Designing a minibinder against a phage-related protein

The target is a phage-related protein from Alphaproteobacteria.

Target sequence: MSPTDTPLEFVGSSKDDLSEFPVPVKVCIGFALRAAQKGKKHPDARPLKGFHGAGVVEIVSDFDGDTFRAVYTIKLKGMVYVLHAFQKKSKSGIQTPKTEIDLIKSRLKDAMALYEEAMEGSNEKASKHKEQRQRIRRPRPAKR

Starting binder: MLERIIEDMKDYGKGEEFRDVVNSDYSNKEKSEILVEIVREAAKEDELNILFEFLIEYIKQKYQ

Backbone model:
């Protein structure tokens, strides 16, 4: 048992999206996420441009001419949140498309809300249990 | 890739067992079945570790 590993949670459809990647890509990203859970820096993890100070990083994995990216948090102590996983086709520009950036922003807000709830629940839950009834279980933004 | 998996399995006391199967004379079918079970036993102690789900897929693909 590894009781010291930081828990990891997936926001929105990020787990489903990651699960569709080629298996070698998923394993490489999996190792990066495990490193984050141990409080270590993966050599290929870089801060995501436009999210400075928010502790949002991306890990990049190339496979068969395509680039796959996973985006997760590193500054919310005690939790790792996976915000997004997406493929960037080789014919695209080097910048992350705006639609992906907007989704990451939305899911970062969701992660921060989940994090605040988790920190409050760990300390002052005795008399305030009335706010635990699946209050965060709303549908994530769908791709629709 | 296998060496990194073996190192990760050492955290669960399963690194040498994993290595022995990889280097064995077992058939690919046998290697796949045994290695998947080793990973599943490790995963029972850390069900939030997505890496284990991906490792199982990798093993099945590698020893198809």
């Amino acid at each position: 048992m590894s009781p010291t590993d930081t828990p990891l949670e997936f926001v929105g459809s990020s787990k489903d999206d990651l699960s569709e990647f080629p298996v070698p890509v998923k394993v490489c990203i999996g190792f990066a996420l495990r490193a984050a859970q141990k409080g270590k820096k993966h050599p290929d993890a870089r801060p995501l441009k436009g999210f400075h100070g928010a502790g949002v990083v991306e890990i990049v994995s190339d496979f068969d001419g395509d680039t796959f990216r996973a985006v997760y948090t590193i500054k919310l102590k005690g939790m790792v949140y996976v915000l997004h996983a997406f493929q960037k086709k080789s014919k695209s520009g080097i910048q992350t498309p705006k639609t992906e950036i907007d989704l990451i922003k939305s899911r970062l807000k969701d992660a921060m809300a989940l994090y605040e709830e988790a920190m409050e629940g760990s300390n002052e839950k005795a008399s305030k249990h009335k706010e635990q009834r699946q209050r965060i279980r709303r549908p994530r933004p769908a791709k629709r | 890739m296998l060496e990194r998996i073996i190192e990760d399995m050492k955290d669960y006391g399963k690194g040498e067992e994993f290595r022995d199967v990889v280097n064995s004379d077992y058939s690919n079918k046998e290697k796949s079945e045994i290695l998947v079970e080793i990973v599943r036993e490790a995963a029972k102690e850390d069900e939030l570790n997505i890496l284990f789900e991906f490792l199982i897929e990798y093993i099945k693909q590698k020893y198809q």

All structures and binding outcomes described here come from computation, not from measurement.

1. Q: How does E53W+F54H compare with the starting design, our first baseline? A: It is predicted to bind far worse. In the baseline's fourth helix, Glu53 forms a salt bridge with target Lys15, while Phe54 rests against target Leu18, Lys26 and Val27. The variant cannot be placed reliably on the target. Losing the charge pair or putting a more polar ring on a hydrophobic patch could each be responsible.

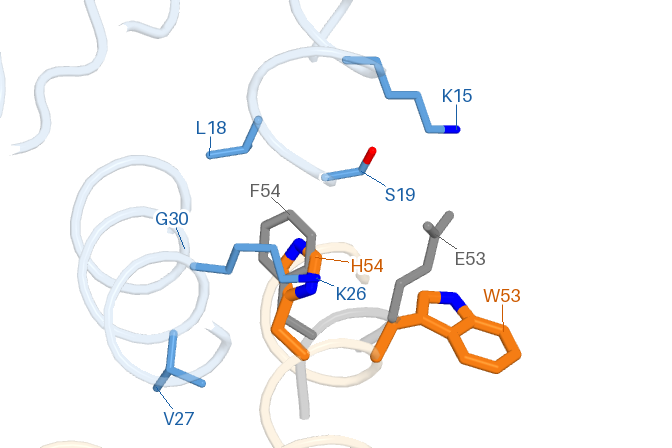
F54H+E53W near target Lys15, Leu18, Ser19, Lys26, Val27 and Gly30, with old side chains gray, new ones orange and target residues blue. Each close-up shows one of several predicted models, with close polar atoms joined by dashes; a bond that most other predictions lack is treated as absent in the text.

2. Q: What does D46N+F54I do? A: Predicted binding is greatly reduced. The binder's loop residue Asp46 pairs with target Arg34, despite lying near the like-charged target Asp5; neutral Asn46 only grazes target Ser2. Binder Ile54 keeps target Lys26 and Val27 but misses Leu18, suggesting that reach may matter here as well as hydrophobicity.

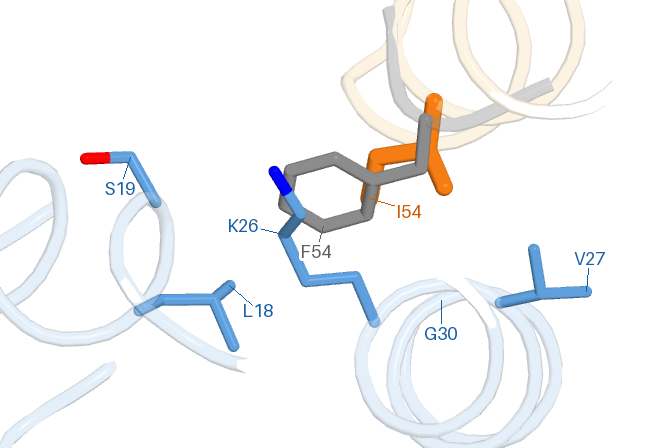
F54I beside target Leu18, Ser19, Lys26, Val27 and Gly30.

3. Q: How does F54D+L55V fare, at adjacent positions in helix 4? A: It scores far below the baseline, with no dependable binding geometry. Aspartate brings a charge to where the binder's phenyl ring covers target Leu18 and Val27, which is probably costly. Valine also shortens the binder's Leu55, another partner of target Val27.

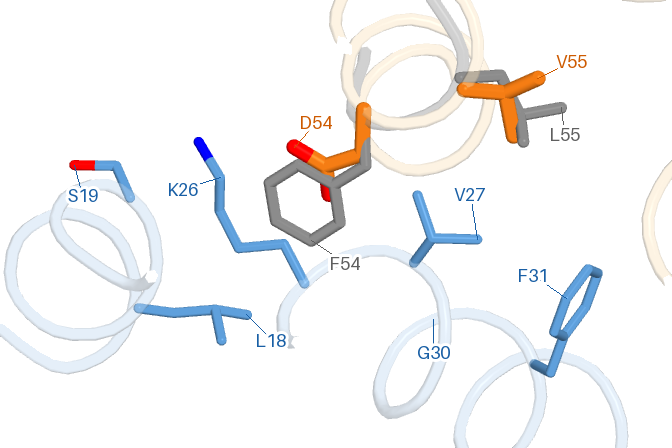
F54D+L55V with target Leu18, Ser19, Lys26, Val27, Gly30 and Phe31.

4. Q: What follows from L55Y+E57M? A: The modelled interface deteriorates sharply. In the baseline, Leu55 meets target Val27, and Glu57 lies against target Val23 while forming a salt bridge with target Lys26. Tyrosine may be too bulky, and methionine cannot supply the charge, but the variant's position is too uncertain to check either idea.

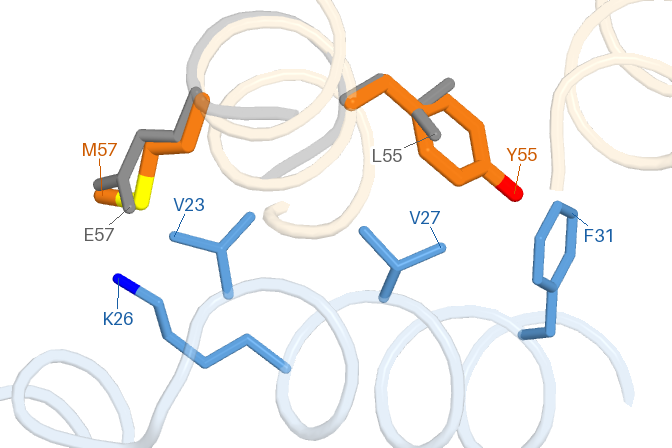
E57M+L55Y laid onto the earlier design's pose, with target Val23, Lys26, Val27 and Phe31.

5. Q: Where does E45L+Y58Q stand against the baseline? A: It scores far below it, and no clear pose emerges. In the baseline, Glu45 of helix 3 touches target Met1, and Tyr58 of helix 4 covers target Val23 and Val27. Flexible, polar glutamine is plausibly a poor cover for those valines, though the other substitution may contribute.

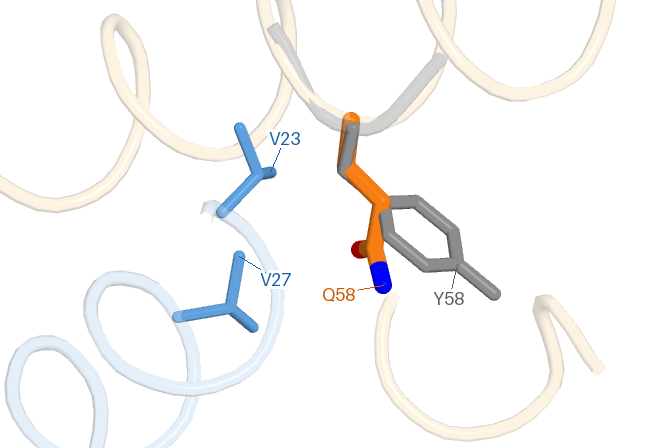
Y58Q next to target Val23 and Val27.

6. Q: What is the effect of D8L+E16K? A: Predicted binding is improved, and this variant becomes the baseline. In binder helix 1, Asp8 contacts target Phe31 and forms a salt bridge with target Arg34. Leu8 touches both without the charge, and may better suit the aromatic ring and the arginine's hydrocarbon stem. The gain comes even though binder Asp11 loses its salt bridge with target Lys38 and binder Tyr12 stops packing against target Arg34. Position 16, in helix 2, has no lasting target contact before or after, but its charge reversal could still play a part.

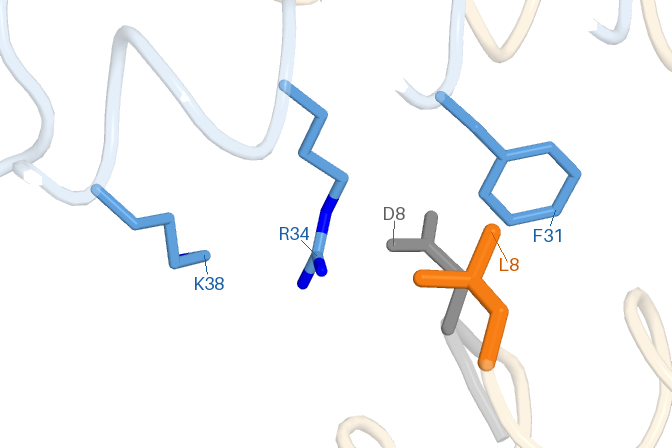
D8L among target Phe31, Arg34 and Lys38.

7. Q: How does this baseline respond to R4L+L51S? A: The variant is predicted to bind far worse and has no trustworthy placement. Binder Leu51, in helix 4, nestles among target Val27, Gly30, Phe31 and Arg34, where a small, polar serine would probably leave a gap. Binder Arg4, in helix 1, leans on target Phe31 and gives target His42 a hydrogen bond that a leucine side chain cannot provide.

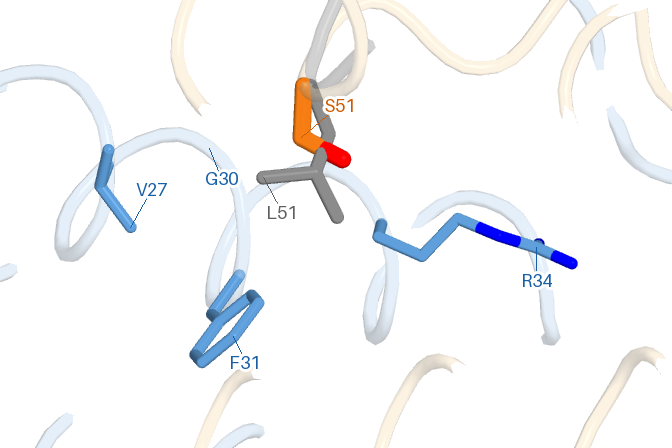
L51S facing target Val27, Gly30, Phe31 and Arg34.

8. Q: What happens with I5M+D46Y? A: Predicted binding is reduced. Binder Ile5 brushes target Phe31 from helix 1, whereas Met5 holds no consistent contact. Binder Tyr46 removes the like charge near target Asp5 and touches target Met1. Elsewhere, binder Asn49 trades packing against target Arg34 for a hydrogen bond to target Gln37, and binder Phe54 loses target Gly30. The lost packing may outweigh any relief from repulsion.

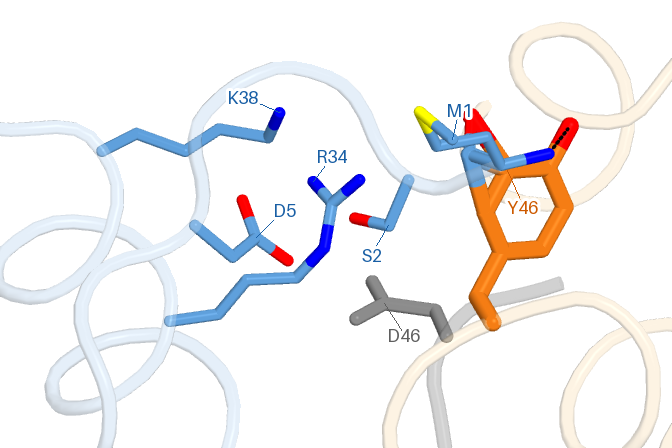
D46Y with target Met1, Ser2, Asp5, Arg34 and Lys38.

9. Q: How does M1R+N49D turn out? A: Predicted binding is essentially unchanged, so the baseline stays. The binder's Met1 touches target Val27; Arg1 instead lies against target Pro24 and hydrogen-bonds to its backbone. In helix 4, Asp49 gives up the contact Asn49 has with target Arg34, and binder Phe54 parts from target Gly30. These gains and losses may cancel, or may simply matter little.

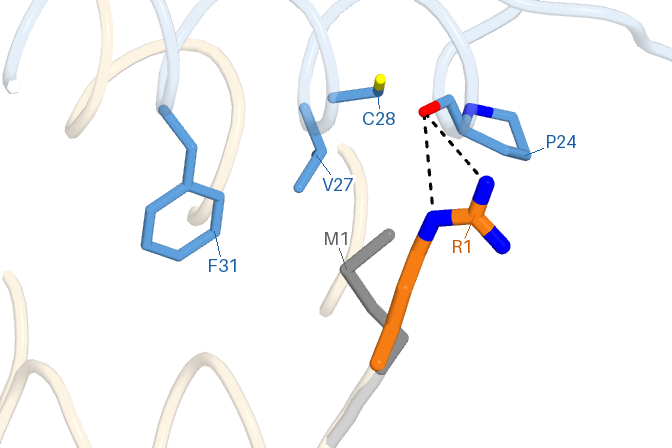
M1R near target Pro24, Val27, Cys28 and Phe31.

10. Q: What comes of N49L+F54W? A: The modelled interface deteriorates. Binder Trp54 retains the phenylalanine's contacts with target Leu18, Lys26 and Gly30, but both it and binder Tyr58 lose target Val27. The larger ring may disturb how helix 4 sits. Binder Leu49 also drops the asparagine's contact with target Arg34, so the cost cannot be assigned to tryptophan alone.

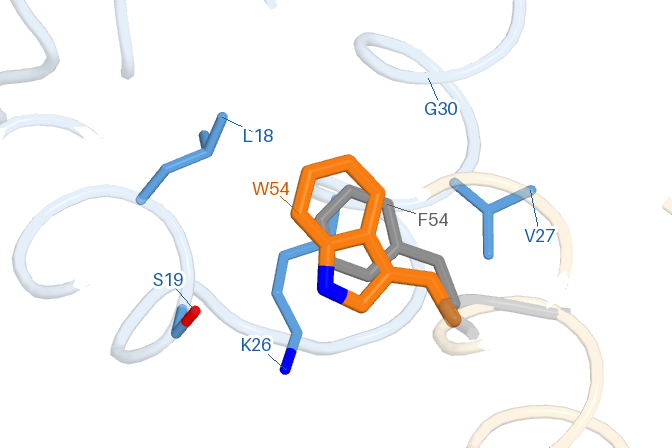
F54W against target Leu18, Ser19, Lys26, Val27 and Gly30.

11. Q: How does L8A+D46E compare? A: It is predicted to bind worse. Binder Ala8 only skims target Phe31 and Arg34, which leucine packs against, consistent with a need for nonpolar bulk there. Binder Glu46 leaves a negative charge near target Asp5, just as aspartate does. Binder Asn49 and Phe54 also lose touch with target Arg34 and Gly30, respectively.

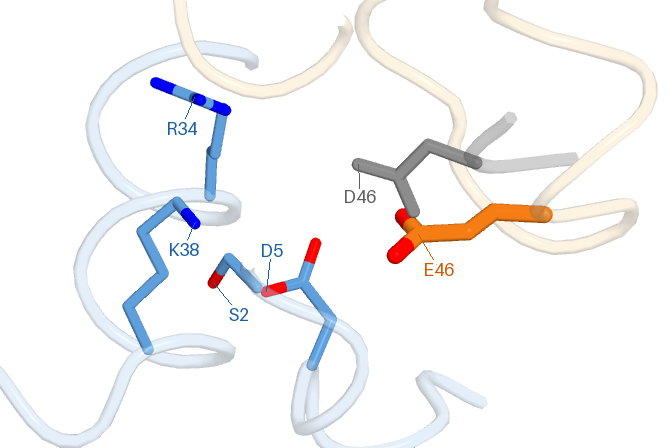
D46E alongside target Ser2, Asp5, Arg34 and Lys38.

12. Q: What does L55A+Y58R do to the interface? A: Predicted binding is greatly reduced, and the model finds no convincing arrangement. Binder Leu55 and Tyr58 both cover target Val27, with the tyrosine extending to target Val23. Trimming one and charging the other likely strips much of the nonpolar cover from these valines.

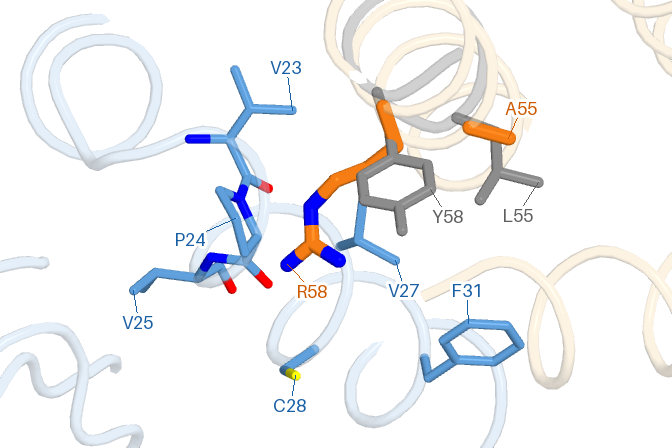
Y58R+L55A laid onto the earlier design's pose, with target Val23, Pro24, Val25, Val27, Cys28 and Phe31.

13. Q: How does K14L+L48P fare? A: It scores above the baseline, and both substitutions are carried forward. In the loop before helix 4, binder Leu48 only grazes target Gln37; with proline there, the backbone hydrogen-bonds to it. Proline's rigidity may favor a useful loop shape. Binder Glu47 and Ile50 gain contacts with target Asp5 and Leu8, respectively, while binder Asn49, Phe54 and Tyr58 lose theirs with target Arg34, Gly30 and Val27. Neither lysine nor leucine at position 14 in helix 2 engages the target steadily, though an indirect effect is possible.

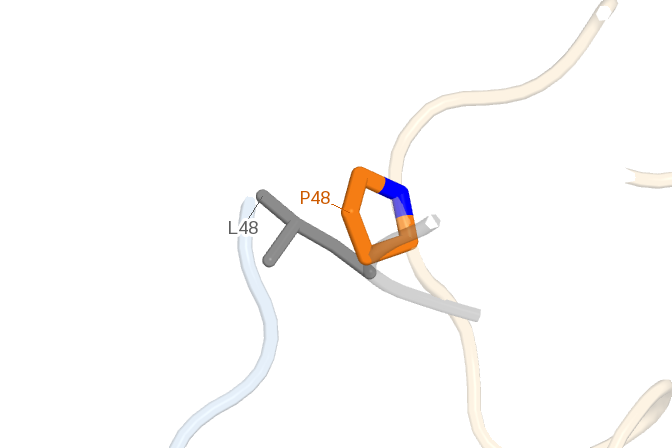
L48P, with no target residue close enough to be drawn.

14. Q: What is the result of R4L+E57Y? A: The modelled interface deteriorates severely. Binder Leu4 still meets target Phe31, as arginine does. Binder Tyr57, however, merely brushes target Lys26, giving up glutamate's salt bridge to it and its contact with target Val23. Binder Gln61 also leaves that valine, while binder Glu47 picks up target Pro7. The contacts point toward position 57, but R4L is never tested alone and may share the cost.

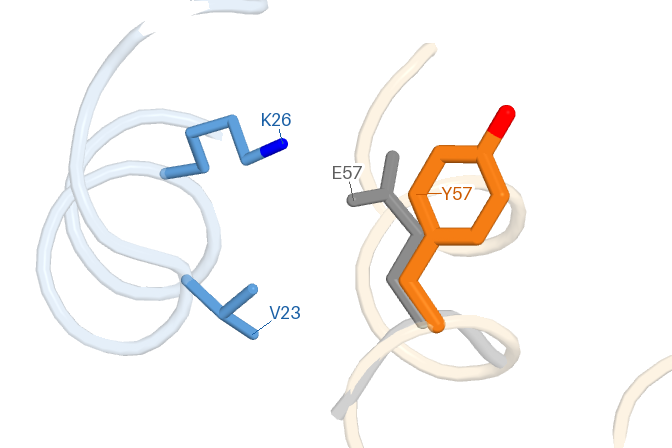
E57Y beside target Val23 and Lys26.

15. Q: Where does E45Q+K60E land? A: It scores about level with the baseline and is not kept. Binder positions 45, in helix 3, and 60, in helix 4, lack persistent target contacts in either design, which fits their apparent tolerance. Binder Ile50 loses contact with target Leu8 without an evident net penalty.

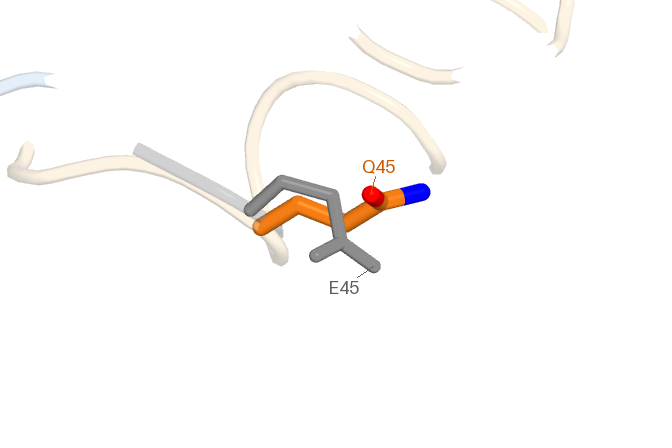
E45Q, with no target residue near enough to show.

16. Q: And what about E45Q+E47L? A: This variant is predicted to bind better and becomes the baseline. Binder position 45 remains without a steady contact, and Leu47 gives up the loop glutamate's contact with target Asp5. Removing an acid beside another acid may ease repulsion. Binder Pro48 exchanges its backbone hydrogen bond for packing against target Arg34 and Gln37, and binder Asp46 loses a salt bridge with that arginine. Target Val27 regains binder Tyr58 but loses binder Leu51. The previous variant hints that E47L matters more than E45Q, without isolating it.

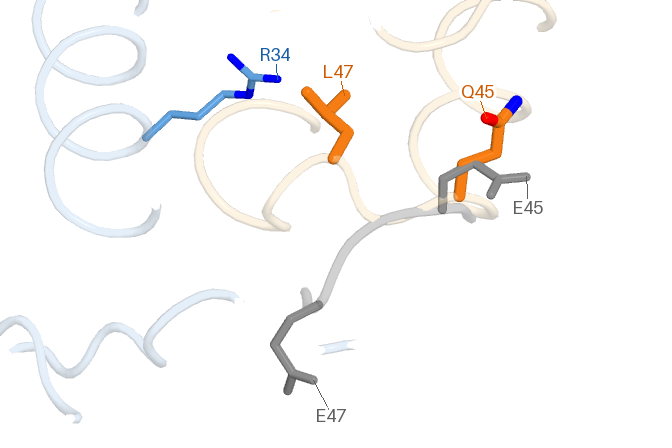
E47L+E45Q with target Arg34, the old binder laid onto the new pose.

17. Q: What effect does E53D+F54V have? A: Predicted binding is sharply reduced, leaving no reliable pose to inspect. Binder Glu53 only lightly touches target Lys15 in this baseline, whereas binder Phe54 spans target Leu18, Lys26 and Val27. Both side chains shrink, but replacing the ring with a small valine, which is also less suited to helices, seems the likelier cause.

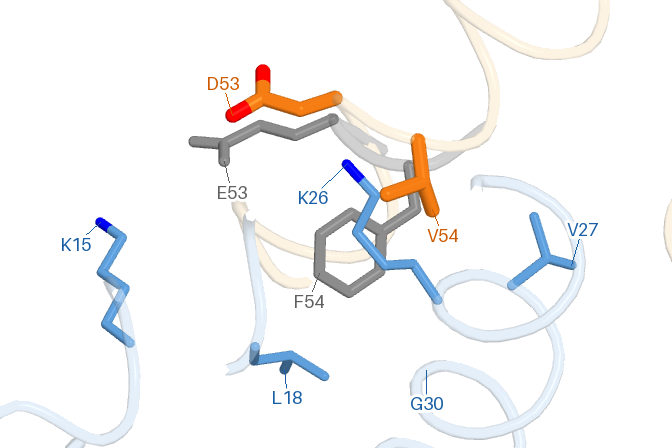
F54V+E53D near target Lys15, Leu18, Lys26, Val27 and Gly30.

18. Q: How does the design respond to D46E+F54L? A: It scores far below the baseline. Binder Glu46 gains salt bridges with target Arg34 and Lys38, though it stays near target Asp5. Binder Leu54 keeps target Lys26 and Val27 but, like isoleucine earlier, misses Leu18. Binder Met1 also loses target Pro24, and binder Pro48 loses target Arg34 and Gln37. The new charge pairs apparently cannot make up for the lost packing.

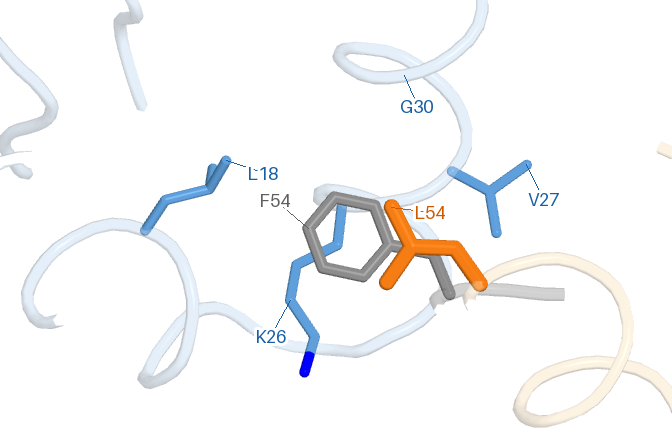
F54L with target Leu18, Lys26, Val27 and Gly30.

The best design overall is variant 16, which carries D8L+K14L+E16K+E45Q+E47L+L48P. It is predicted to bind far better than the starting design, and its interface is modelled with confidence.

Final binder: MLERIIELMKDYGLGKEFRDVVNSDYSNKEKSEILVEIVREAAKQDLPNILFEFLIEYIKQKYQ

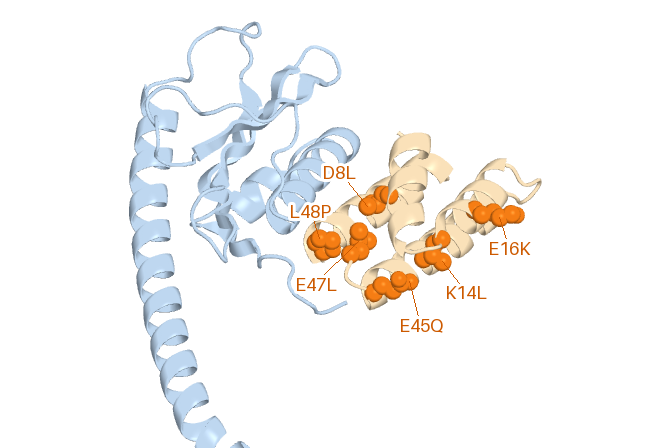
The whole final complex, with the target pale blue, the binder pale orange and side chains that differ from the start as orange spheres.

The predictions favor a binder that lays nonpolar side chains along the target helix running from Val23 to Arg34. Binder Phe54 has the most consistent support: every variant replacing it scores below its baseline, although each also carries another substitution. Only the tryptophan variant avoids a large drop, suggesting a need for a hydrophobic aromatic ring that reaches target Leu18. Around it, the favored binder keeps Leu51 over target Gly30 and Phe31, Leu55 and Tyr58 on the target's valines, and an acidic Glu57 paired with target Lys26.

From helix 1, the preferred design places Arg4 and Leu8 against target Phe31, while binder Asp11 and Tyr12 offer polar partners to target Arg34. In the loop, it has Pro48 and an uncharged residue at position 47, near target Asp5. The predictions argue against shrinking the nonpolar side chains of helix 4, making them polar or charged, enlarging binder positions 54 and 55, or trading their packing for extra salt bridges at the rim.